# A helical minibinder against CutA1

The binder covers a patch of CutA1, a divalent ion tolerance protein from Pterygota, where strands and neighbouring loops present aromatic rings among acidic side chains.

Target sequence: MEYEPGTHSVAYVTAPNDETAKKIARGLVENKLAACVNIIPQITSIYEWKDKIEEDSEVLMMIKTRTSIIEELTKYVRENHPYEVCEVITLPIQSGNPPYLKWLGEAVKEKN

Starting binder, 91 residues: DYEYFKDAEEADVEILFRIFEKLKEASAEGDEREYRIALRALKHFARLQKYKNKELYEFAALFYDLAEEVGPSGGLTDEMFERLLEDFFSR

Computed backbone of the complex, before any changes:
Amino acid sequence: MEYEPGTHSVAYVTAPNDETAKKIARGLVENKLAACVNIIPQITSIYEWKDKIEEDSEVLMMIKTRTSIIEELTKYVRENHPYEVCEVITLPIQSGNPPYLKWLGEAVKEKN
Amino acid sequence: DYEYFKDAEEADVEILFRIFEKLKEASAEGDEREYRIALRALKHFARLQKYKNKELYEFAALFYDLAEEVGPSGGLTDEMFERLLEDFFSR
């Protein structure tokens, strides 16, 4: 069965530290809202603050999941993230290694 | 409290006050880590307001400066927050 582009997605979530990222990631996998979470332990966030450019050290979560479950995944992140308006963005997966994409779909729960 | 930010969305004002409560609780418990996280959340909230609601942005930025100066052990209080609100809206 061929993979239809966009059936799965990558979600990116920024976390303030490693412990927060690991806690959320564990919950996502345990609840079958994600097949896998890759944690990038050190990123530099560059942004404007009070008319100056600032830099912060943060953590990035790369979450592999089914596109159909993103609404539920986002709700879980919102409920468990220390920021009230957490950064969650998603990108559709256009293609990939067929057996991996098949496994990804099997590891994530189906939308109710 | 809602009357201070008449042009702001109610949900955003509620977020600001919840962040204040988190900072106050962390300070009262001596939880430096939770205080630092809440302070980062306040800055993040303020950044989201810059192009959405100028008044809320400016207040949140001032509140960030106050909370940063007070620090996790300085005992952030209701009175400090209320005075900041009063001063901001009396200008």

The binder's helix 2 runs across the target's Tyr83, Tyr47 and Trp49, with helix 1 beside the target's Glu84 and helix 3 beside its Trp49. Every structure and outcome here comes from computation, with no assay behind it. Each variant is built on the best design so far, called the reference, and compared with it.

## The Tyr83 loop and the flanking helices

Is the Ala41Ser + His44Asn variant a stronger binder than the starting design? Yes, it is predicted to be far stronger, and it becomes the reference. Both positions lie in helix 2. Ser41 keeps alanine's contact with the target's Tyr83 and adds a hydrogen bond to the backbone of Glu84. His44 lay against the target's Tyr83 and hydrogen-bonded to Glu87 and the Val85 backbone, whereas Asn44 only grazes Tyr83. The binder's Arg18, Ile19 and Ile37 gain contacts with this loop, while its Ala61 loses one with the target's Trp49. A small hydroxyl and a less bulky neighbour may let the loop settle closer, though neither substitution can be credited alone.

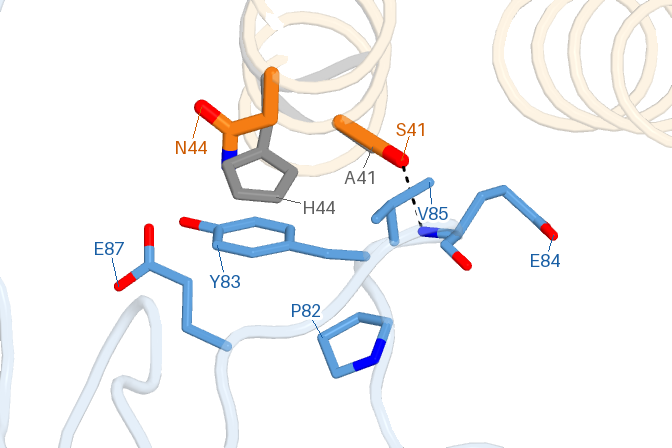
Ala41Ser + His44Asn near the target's Tyr83, Glu84, Val85 and Glu87, with old side chains gray, new ones orange and target residues blue. Dashes in these pictures mark polar contacts in a single prediction; the discussion ignores those that don't recur across predictions.

Does the Ala26Leu variant bind more tightly than the reference? Yes, more tightly in the prediction, and Leu26 is carried forward. Neither side chain at this helix 1 position makes steady contact with the target, and the binder's Lys22 loses its salt bridge to the target's Glu84. The contacts do not explain the gain; leucine might improve the binder's own packing.

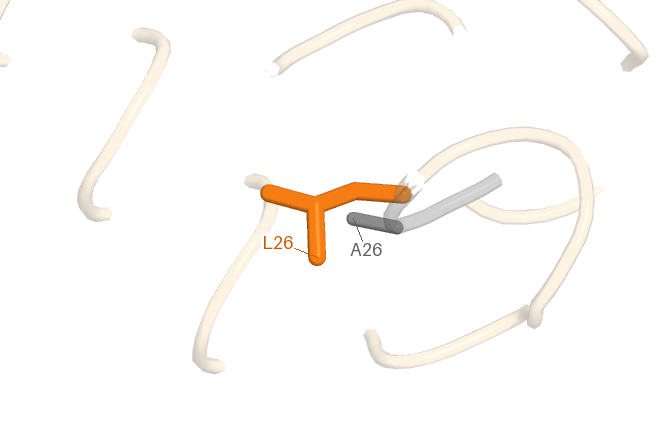
Ala26Leu, with no target residue close enough to draw.

Should Ser41Arg be avoided? Yes, predicted binding drops sharply. Arginine touches the target's Pro82 and Tyr83 and forms a salt bridge with Glu84, but gives up serine's backbone hydrogen bond. The binder's Arg18 and Ile19 also lose their hold on that glutamate. Despite some new contacts along helix 2, the long side chain seems to displace Glu84's existing partners.

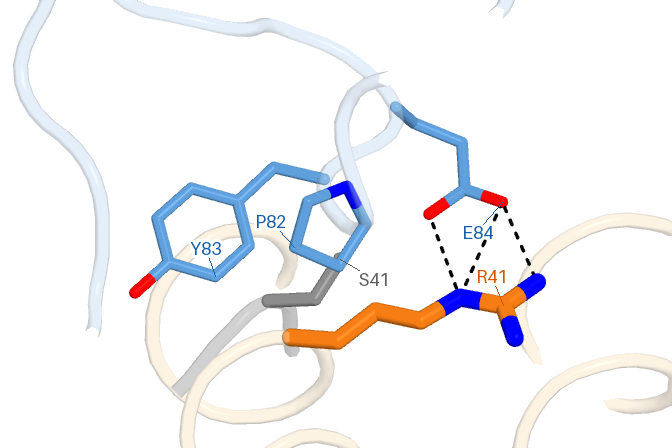
Ser41Arg beside the target's Pro82, Tyr83 and Glu84.

How does Leu62Ala compare with the reference in affinity? The predictions match closely, so the reference stands. This helix 3 position has no steady target contact as leucine or alanine, so trimming it removes nothing from the interface.

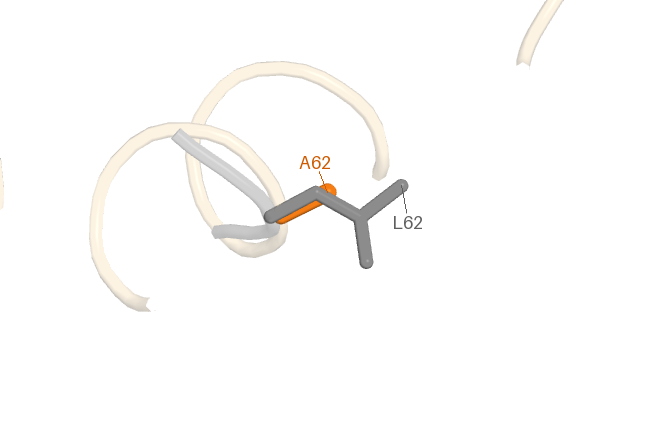
Ala replacing Leu62, with no target residue in drawing range.

Does Ile37Lys + Ser41Met retain, exceed or fall short of the reference's binding? It is predicted to fall far short. In helix 2, Ile37 nestles against the target's Pro16, Pro82 and Tyr83, but lysine keeps only Pro16. Met41 touches the target's Tyr83 and Glu84 without serine's hydrogen bond, and the binder's Arg18, Arg40 and Lys50 each lose a contact. Charge in a nonpolar spot and bulk beside the loop are both plausible causes.

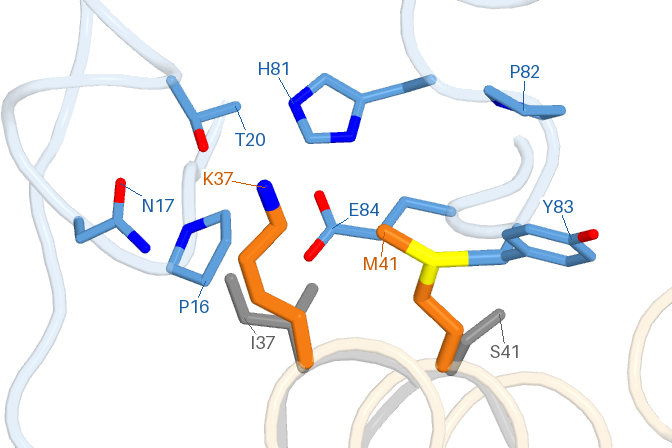
Ile37Lys + Ser41Met near the target's Pro16, Pro82, Tyr83 and Glu84.

## Along helix 2 and away from the contact face

Is Lys43Met + Arg47Pro one to keep or toss? Toss it, since modelled binding is much worse. Met43 still lies against the target's Tyr47 and Trp49, but cannot reproduce lysine's hydrogen bond to Tyr47 or salt bridge to Glu54. Arg47 touched both rings, and proline reaches only Trp49. Proline also lacks the backbone NH that a helix relies on, so distortion of helix 2 may compound the loss of two positive charges.

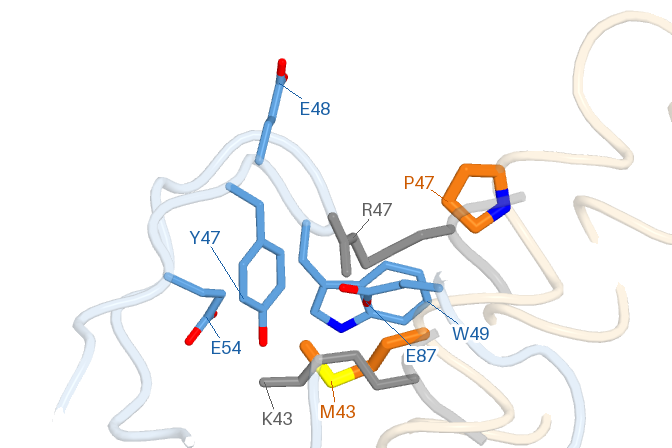
Lys43Met + Arg47Pro by the target's Tyr47, Trp49 and Glu54.

Is Ile37Trp a stronger binder than the reference? No, it is predicted to be far weaker. Tryptophan touches the same target residues as isoleucine: Pro16, Pro82 and Tyr83. The binder's Ser41 and Asn44 each gain a contact, while its Ile15 loses the target's Glu84. These shifts hardly explain so large a drop, though the broad ring may fit the site less well than a compact, branched chain.

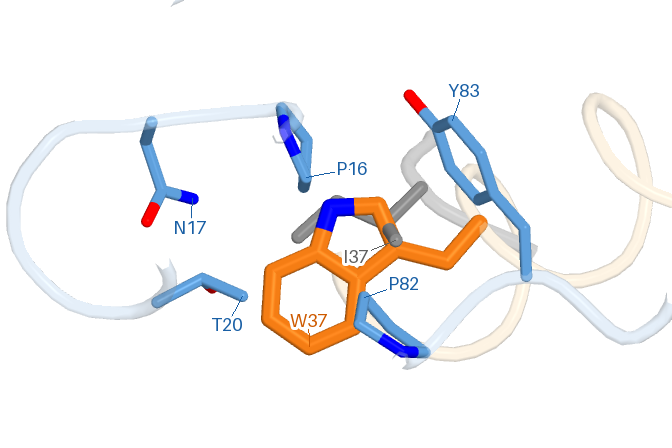
Ile37Trp against the target's Pro16, Pro82 and Tyr83.

Does Asp7Asn bind more tightly than the reference? No, about as tightly in the model, and it is not adopted. The substitution removes a negative charge from a binder loop, but neither residue steadily touches the target.

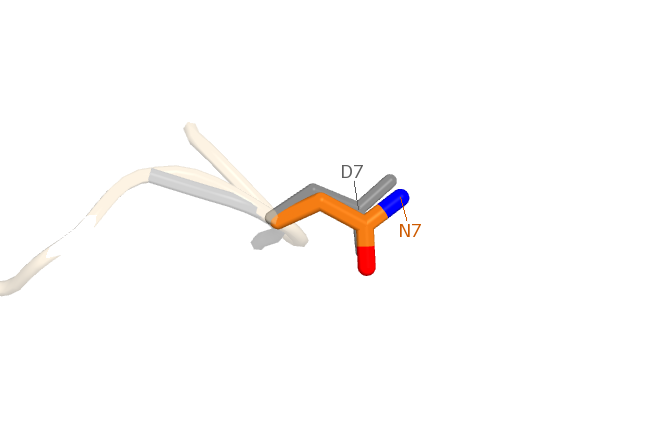
Asp7Asn, with no target residue near enough to show.

Should Thr77Ser + Leu85Ala be avoided? Not necessarily; the pair is predicted to be neutral, and the reference stays. Binder position 77 is in a loop and position 85 in helix 4, and neither has a steady target partner before or after shortening.

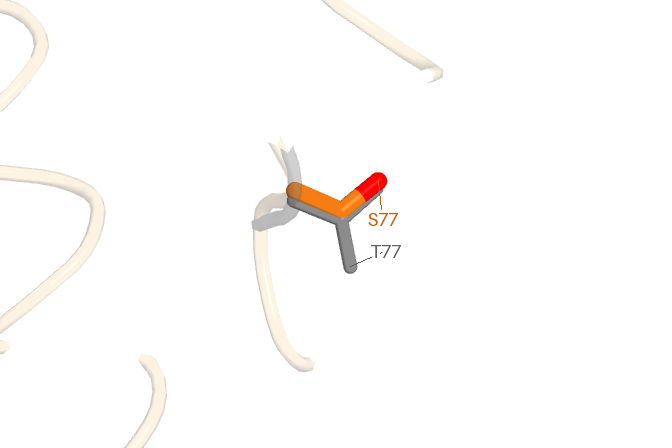
Thr77Ser, with no target residue close enough to appear.

How does Ile37Arg compare with the reference? Its predicted affinity is far lower. Arginine gives up isoleucine's snug contact with the target's Pro16, Pro82 and Tyr83, and merely brushes Asn17, Thr20 and Tyr83. Taken with the lysine and tryptophan variants, this suggests that position 37 needs both nonpolar character and modest size.

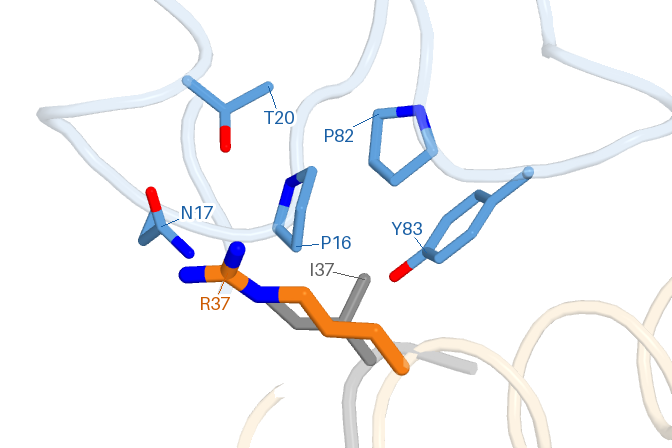
Ile37Arg near the target's Pro16, Asn17, Thr20, Pro82 and Tyr83.

## The acidic residues and Trp49

Does Arg40Lys + Lys43Arg retain, exceed or fall short of the reference's binding? It falls short in the prediction. Arg40, in helix 2, forms salt bridges with the target's Asp56 and Glu58 and touches Tyr47 and Tyr83; lysine keeps only Asp56 and Tyr83. Arg43 preserves lysine's contacts with the target's Tyr47 and Trp49, but switches its salt bridge from Glu54 to Asp56. The binder's Ile37 also loses the target's Tyr83. Net charge is unchanged, yet both side chains now converge on one carboxylate, which suggests that the placement of charge matters.

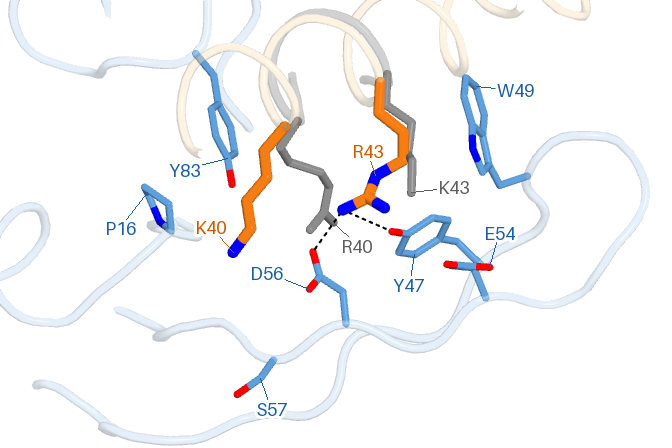
Arg40Lys + Lys43Arg among the target's Tyr47, Trp49, Glu54, Asp56 and Tyr83.

Is Arg33Lys one to keep or toss? Either would do, as predicted binding is essentially unaffected, and the reference keeps arginine. At this helix 2 position, lysine makes the same salt bridge to the target's Glu19.

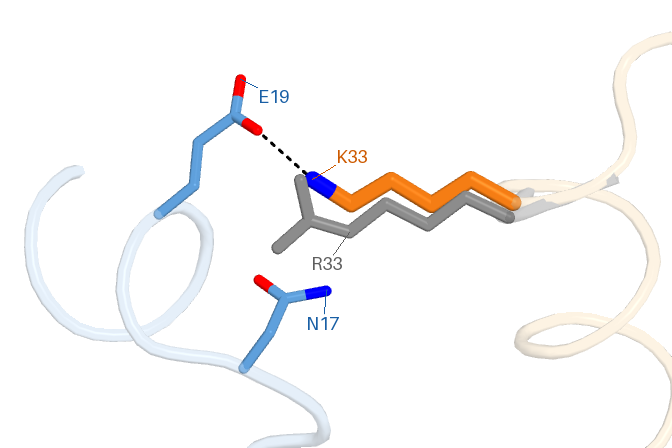
Arg33Lys beside the target's Asn17 and Glu19.

Is Leu48Ala + Ala61Val a stronger binder than the reference? Yes, it is predicted to be stronger, and it becomes the new reference. In helix 3, Ala61 hardly reached the target's Trp49 and Lys50, whereas valine rests against both. In helix 2, Ala48 keeps leucine's contact with the target's Val85. The binder's Asn44 gains hydrogen bonds to the target's Glu87 and Val85 backbone, and its Arg40 gains a salt bridge to Glu87, though its Arg18 loses some contact with Glu84. Valine may fill a gap while alanine lets helix 2 sit closer, but their contributions cannot be separated.

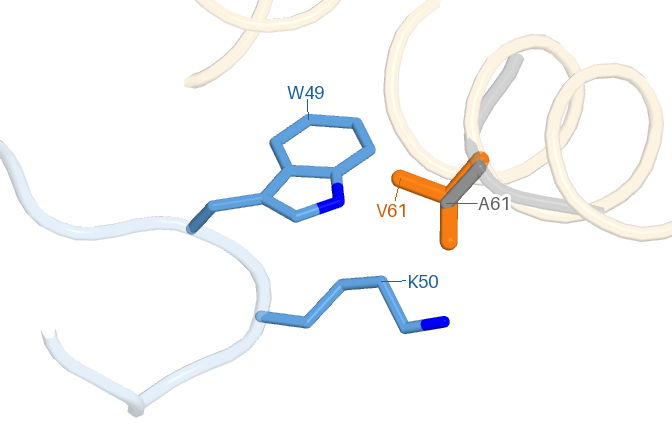
Ala61Val next to the target's Trp49 and Lys50.

Does Arg33Glu + Ser41Glu bind more tightly than the reference? No, far less tightly in the prediction. Position 33 trades its salt bridge with the target's Glu19 for a hydrogen bond to Asn17. Glu41 keeps serine's contacts with the target's Tyr83 and Glu84 backbone, but brings a negative charge close to Glu84's own. The binder's Ile19 loses that glutamate, and its Asn44 loses the bond to the target's Val85. Repulsion is a likely contributor.

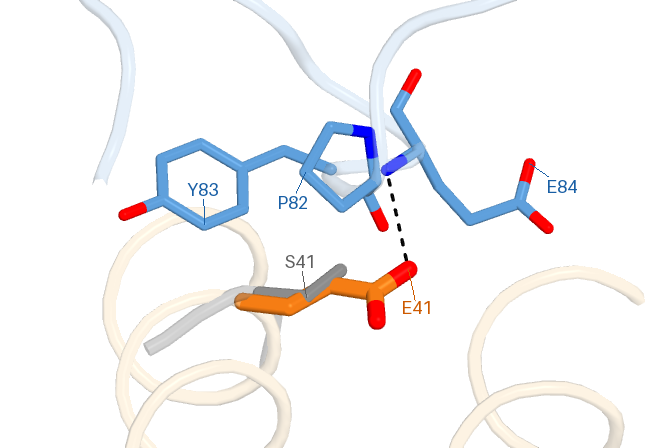
Ser41Glu beside the target's Pro82, Tyr83 and Glu84.

## Helix 1 and the ends of the contact face

Should Ile15Leu + Arg18Lys be avoided? Yes, predicted binding drops. Both helix 1 positions still meet the target's Glu84: Leu15 touches it as isoleucine did, and Lys18 keeps the salt bridge while also lying against it. The contacts offer no clear explanation, though isoleucine's shape or arginine's broader charged group may suit this spot better.

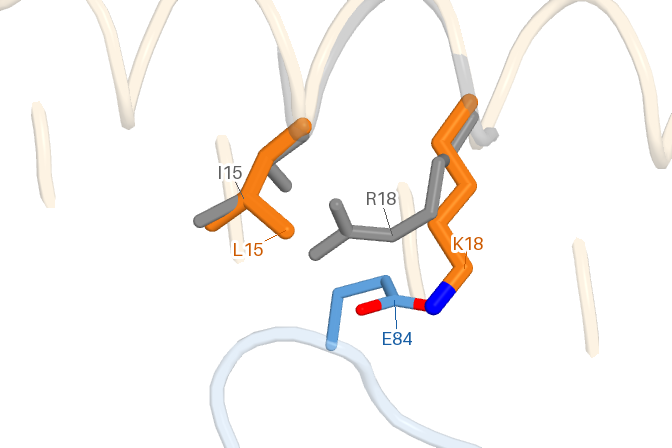
Ile15Leu + Arg18Lys around the target's Glu84.

How does Ala46Asp + Arg47Glu compare with the reference? It falls far short in modelled affinity. In helix 2, Asp46 replaces alanine's nonpolar contact with the target's Trp49 by a hydrogen bond. Glu47 still touches the target's Tyr47 and Trp49 but loses arginine's salt bridge to Glu87. The binder's Ala48, Lys50 and Val61 lose contacts too. Two added carboxylates probably sit poorly among these rings and acids.

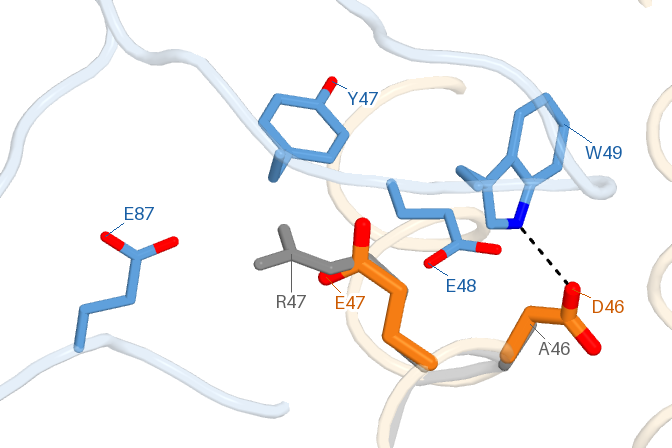
Ala46Asp + Arg47Glu near the target's Tyr47, Glu48, Trp49 and Glu87.

Does Arg33Ser + Ala46Gly retain, exceed or fall short of the reference's binding? It is predicted to retain it, and the reference is unchanged. Ser33 drops the salt bridge to the target's Glu19, and Gly46 only skims the Trp49 ring that alanine rested on. Neither contact appears essential, so losing the Glu19 bridge is unlikely by itself to account for the earlier Arg33Glu + Ser41Glu result.

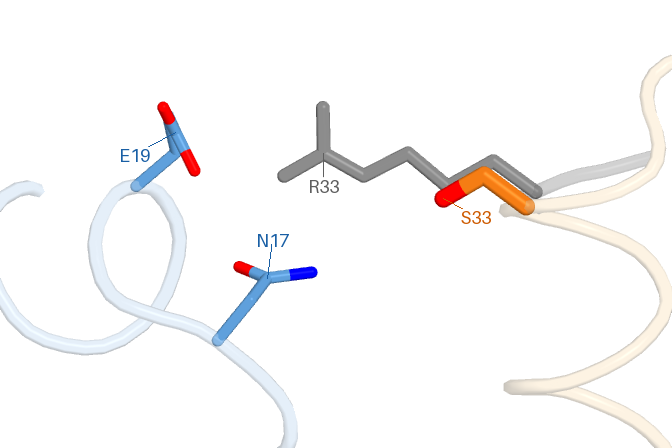
Arg33Ser by the target's Asn17 and Glu19.

Is Ala8Phe + Glu10Arg one to keep or toss? Either, since computed binding is about the same, and it is not carried forward. Binder position 8, in a loop, and position 10, in helix 1, have no steady target contact before or after. The binder's Arg18 regains some contact with the target's Glu84, to no evident benefit.

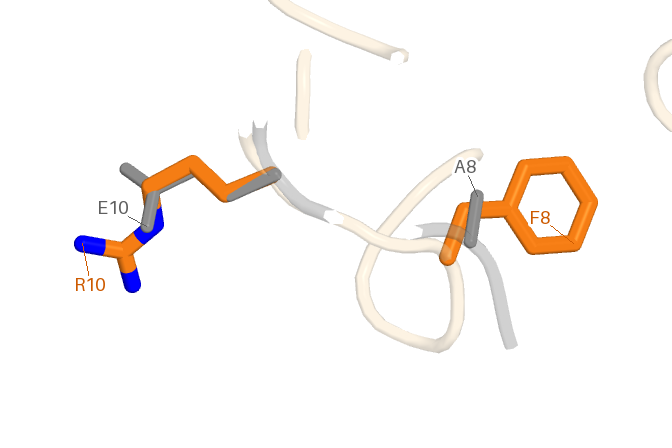
Ala8Phe + Glu10Arg, with no target residue close enough to draw.

Is Ile15Phe + Lys43Phe a stronger binder than the reference? No, it is predicted to be far weaker. The model cannot place this variant on the target with confidence, so its new contacts are unknown. In the reference, Ile15 touches the target's Glu84, and Lys43 engages Tyr47, Trp49 and Glu54. Phenylalanine can supply neither of lysine's polar bonds, and its rigid ring may crowd either site.

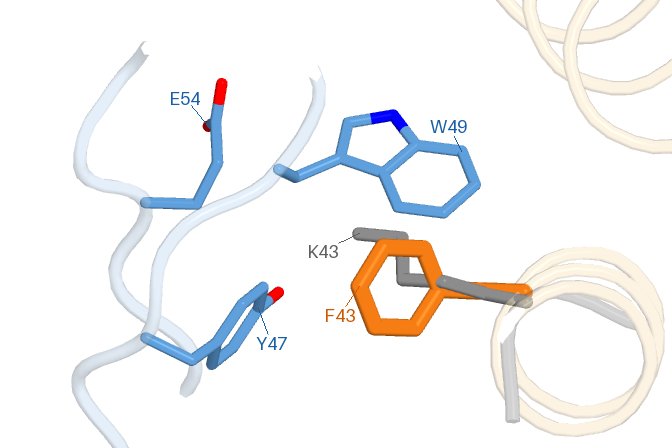
Lys43Phe with the target's Tyr47, Trp49 and Glu54.

## What this surface asks of a binder

The best design carries Ala26Leu + Ala41Ser + His44Asn + Leu48Ala + Ala61Val. It is predicted to bind far better than the starting design, with a confidently modelled interface.

Final sequence: DYEYFKDAEEADVEILFRIFEKLKELSAEGDEREYRIALRSLKNFARAQKYKNKELYEFAVLFYDLAEEVGPSGGLTDEMFERLLEDFFSR

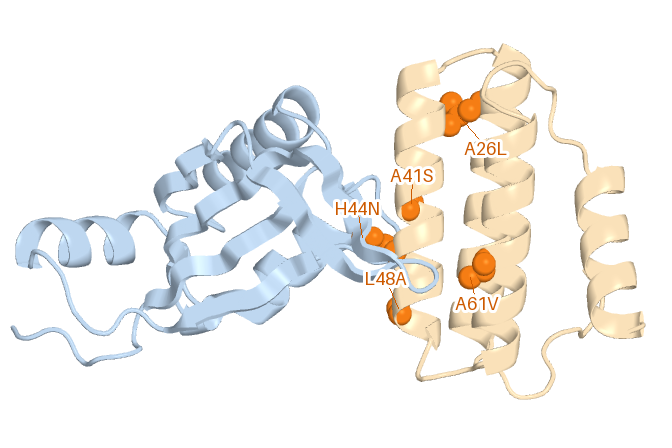
The final complex, with the target pale blue, the binder pale orange and the side chains that differ from the start as orange spheres.

The predictions favor an interface carried by helix 2. Around the target's Tyr83 loop, they favor compact, nonpolar Ile37, small Ser41 bonding to the backbone, and Asn44 and Ala48 beside the target's Val85. Across the target's aromatic rings and acids, they favor the binder's Arg40, Lys43 and Arg47, whose long chains lie against rings while their tips reach carboxylates. On the flanks, they favor Ile15 and Arg18 at the target's Glu84, and Val61 at its Trp49. Much of this evidence comes from paired substitutions, and Leu26 helps for reasons the contacts do not show.

Binder position 33 accepts lysine or serine, and the substitutions tried at 7, 8, 10, 62, 77 and 85 make little predicted difference. The predictions argue against charge or a large ring at 37, long side chains at 41, added acids facing this acidic surface, proline within helix 2, and removing or rearranging the positive charges at 40, 43 and 47.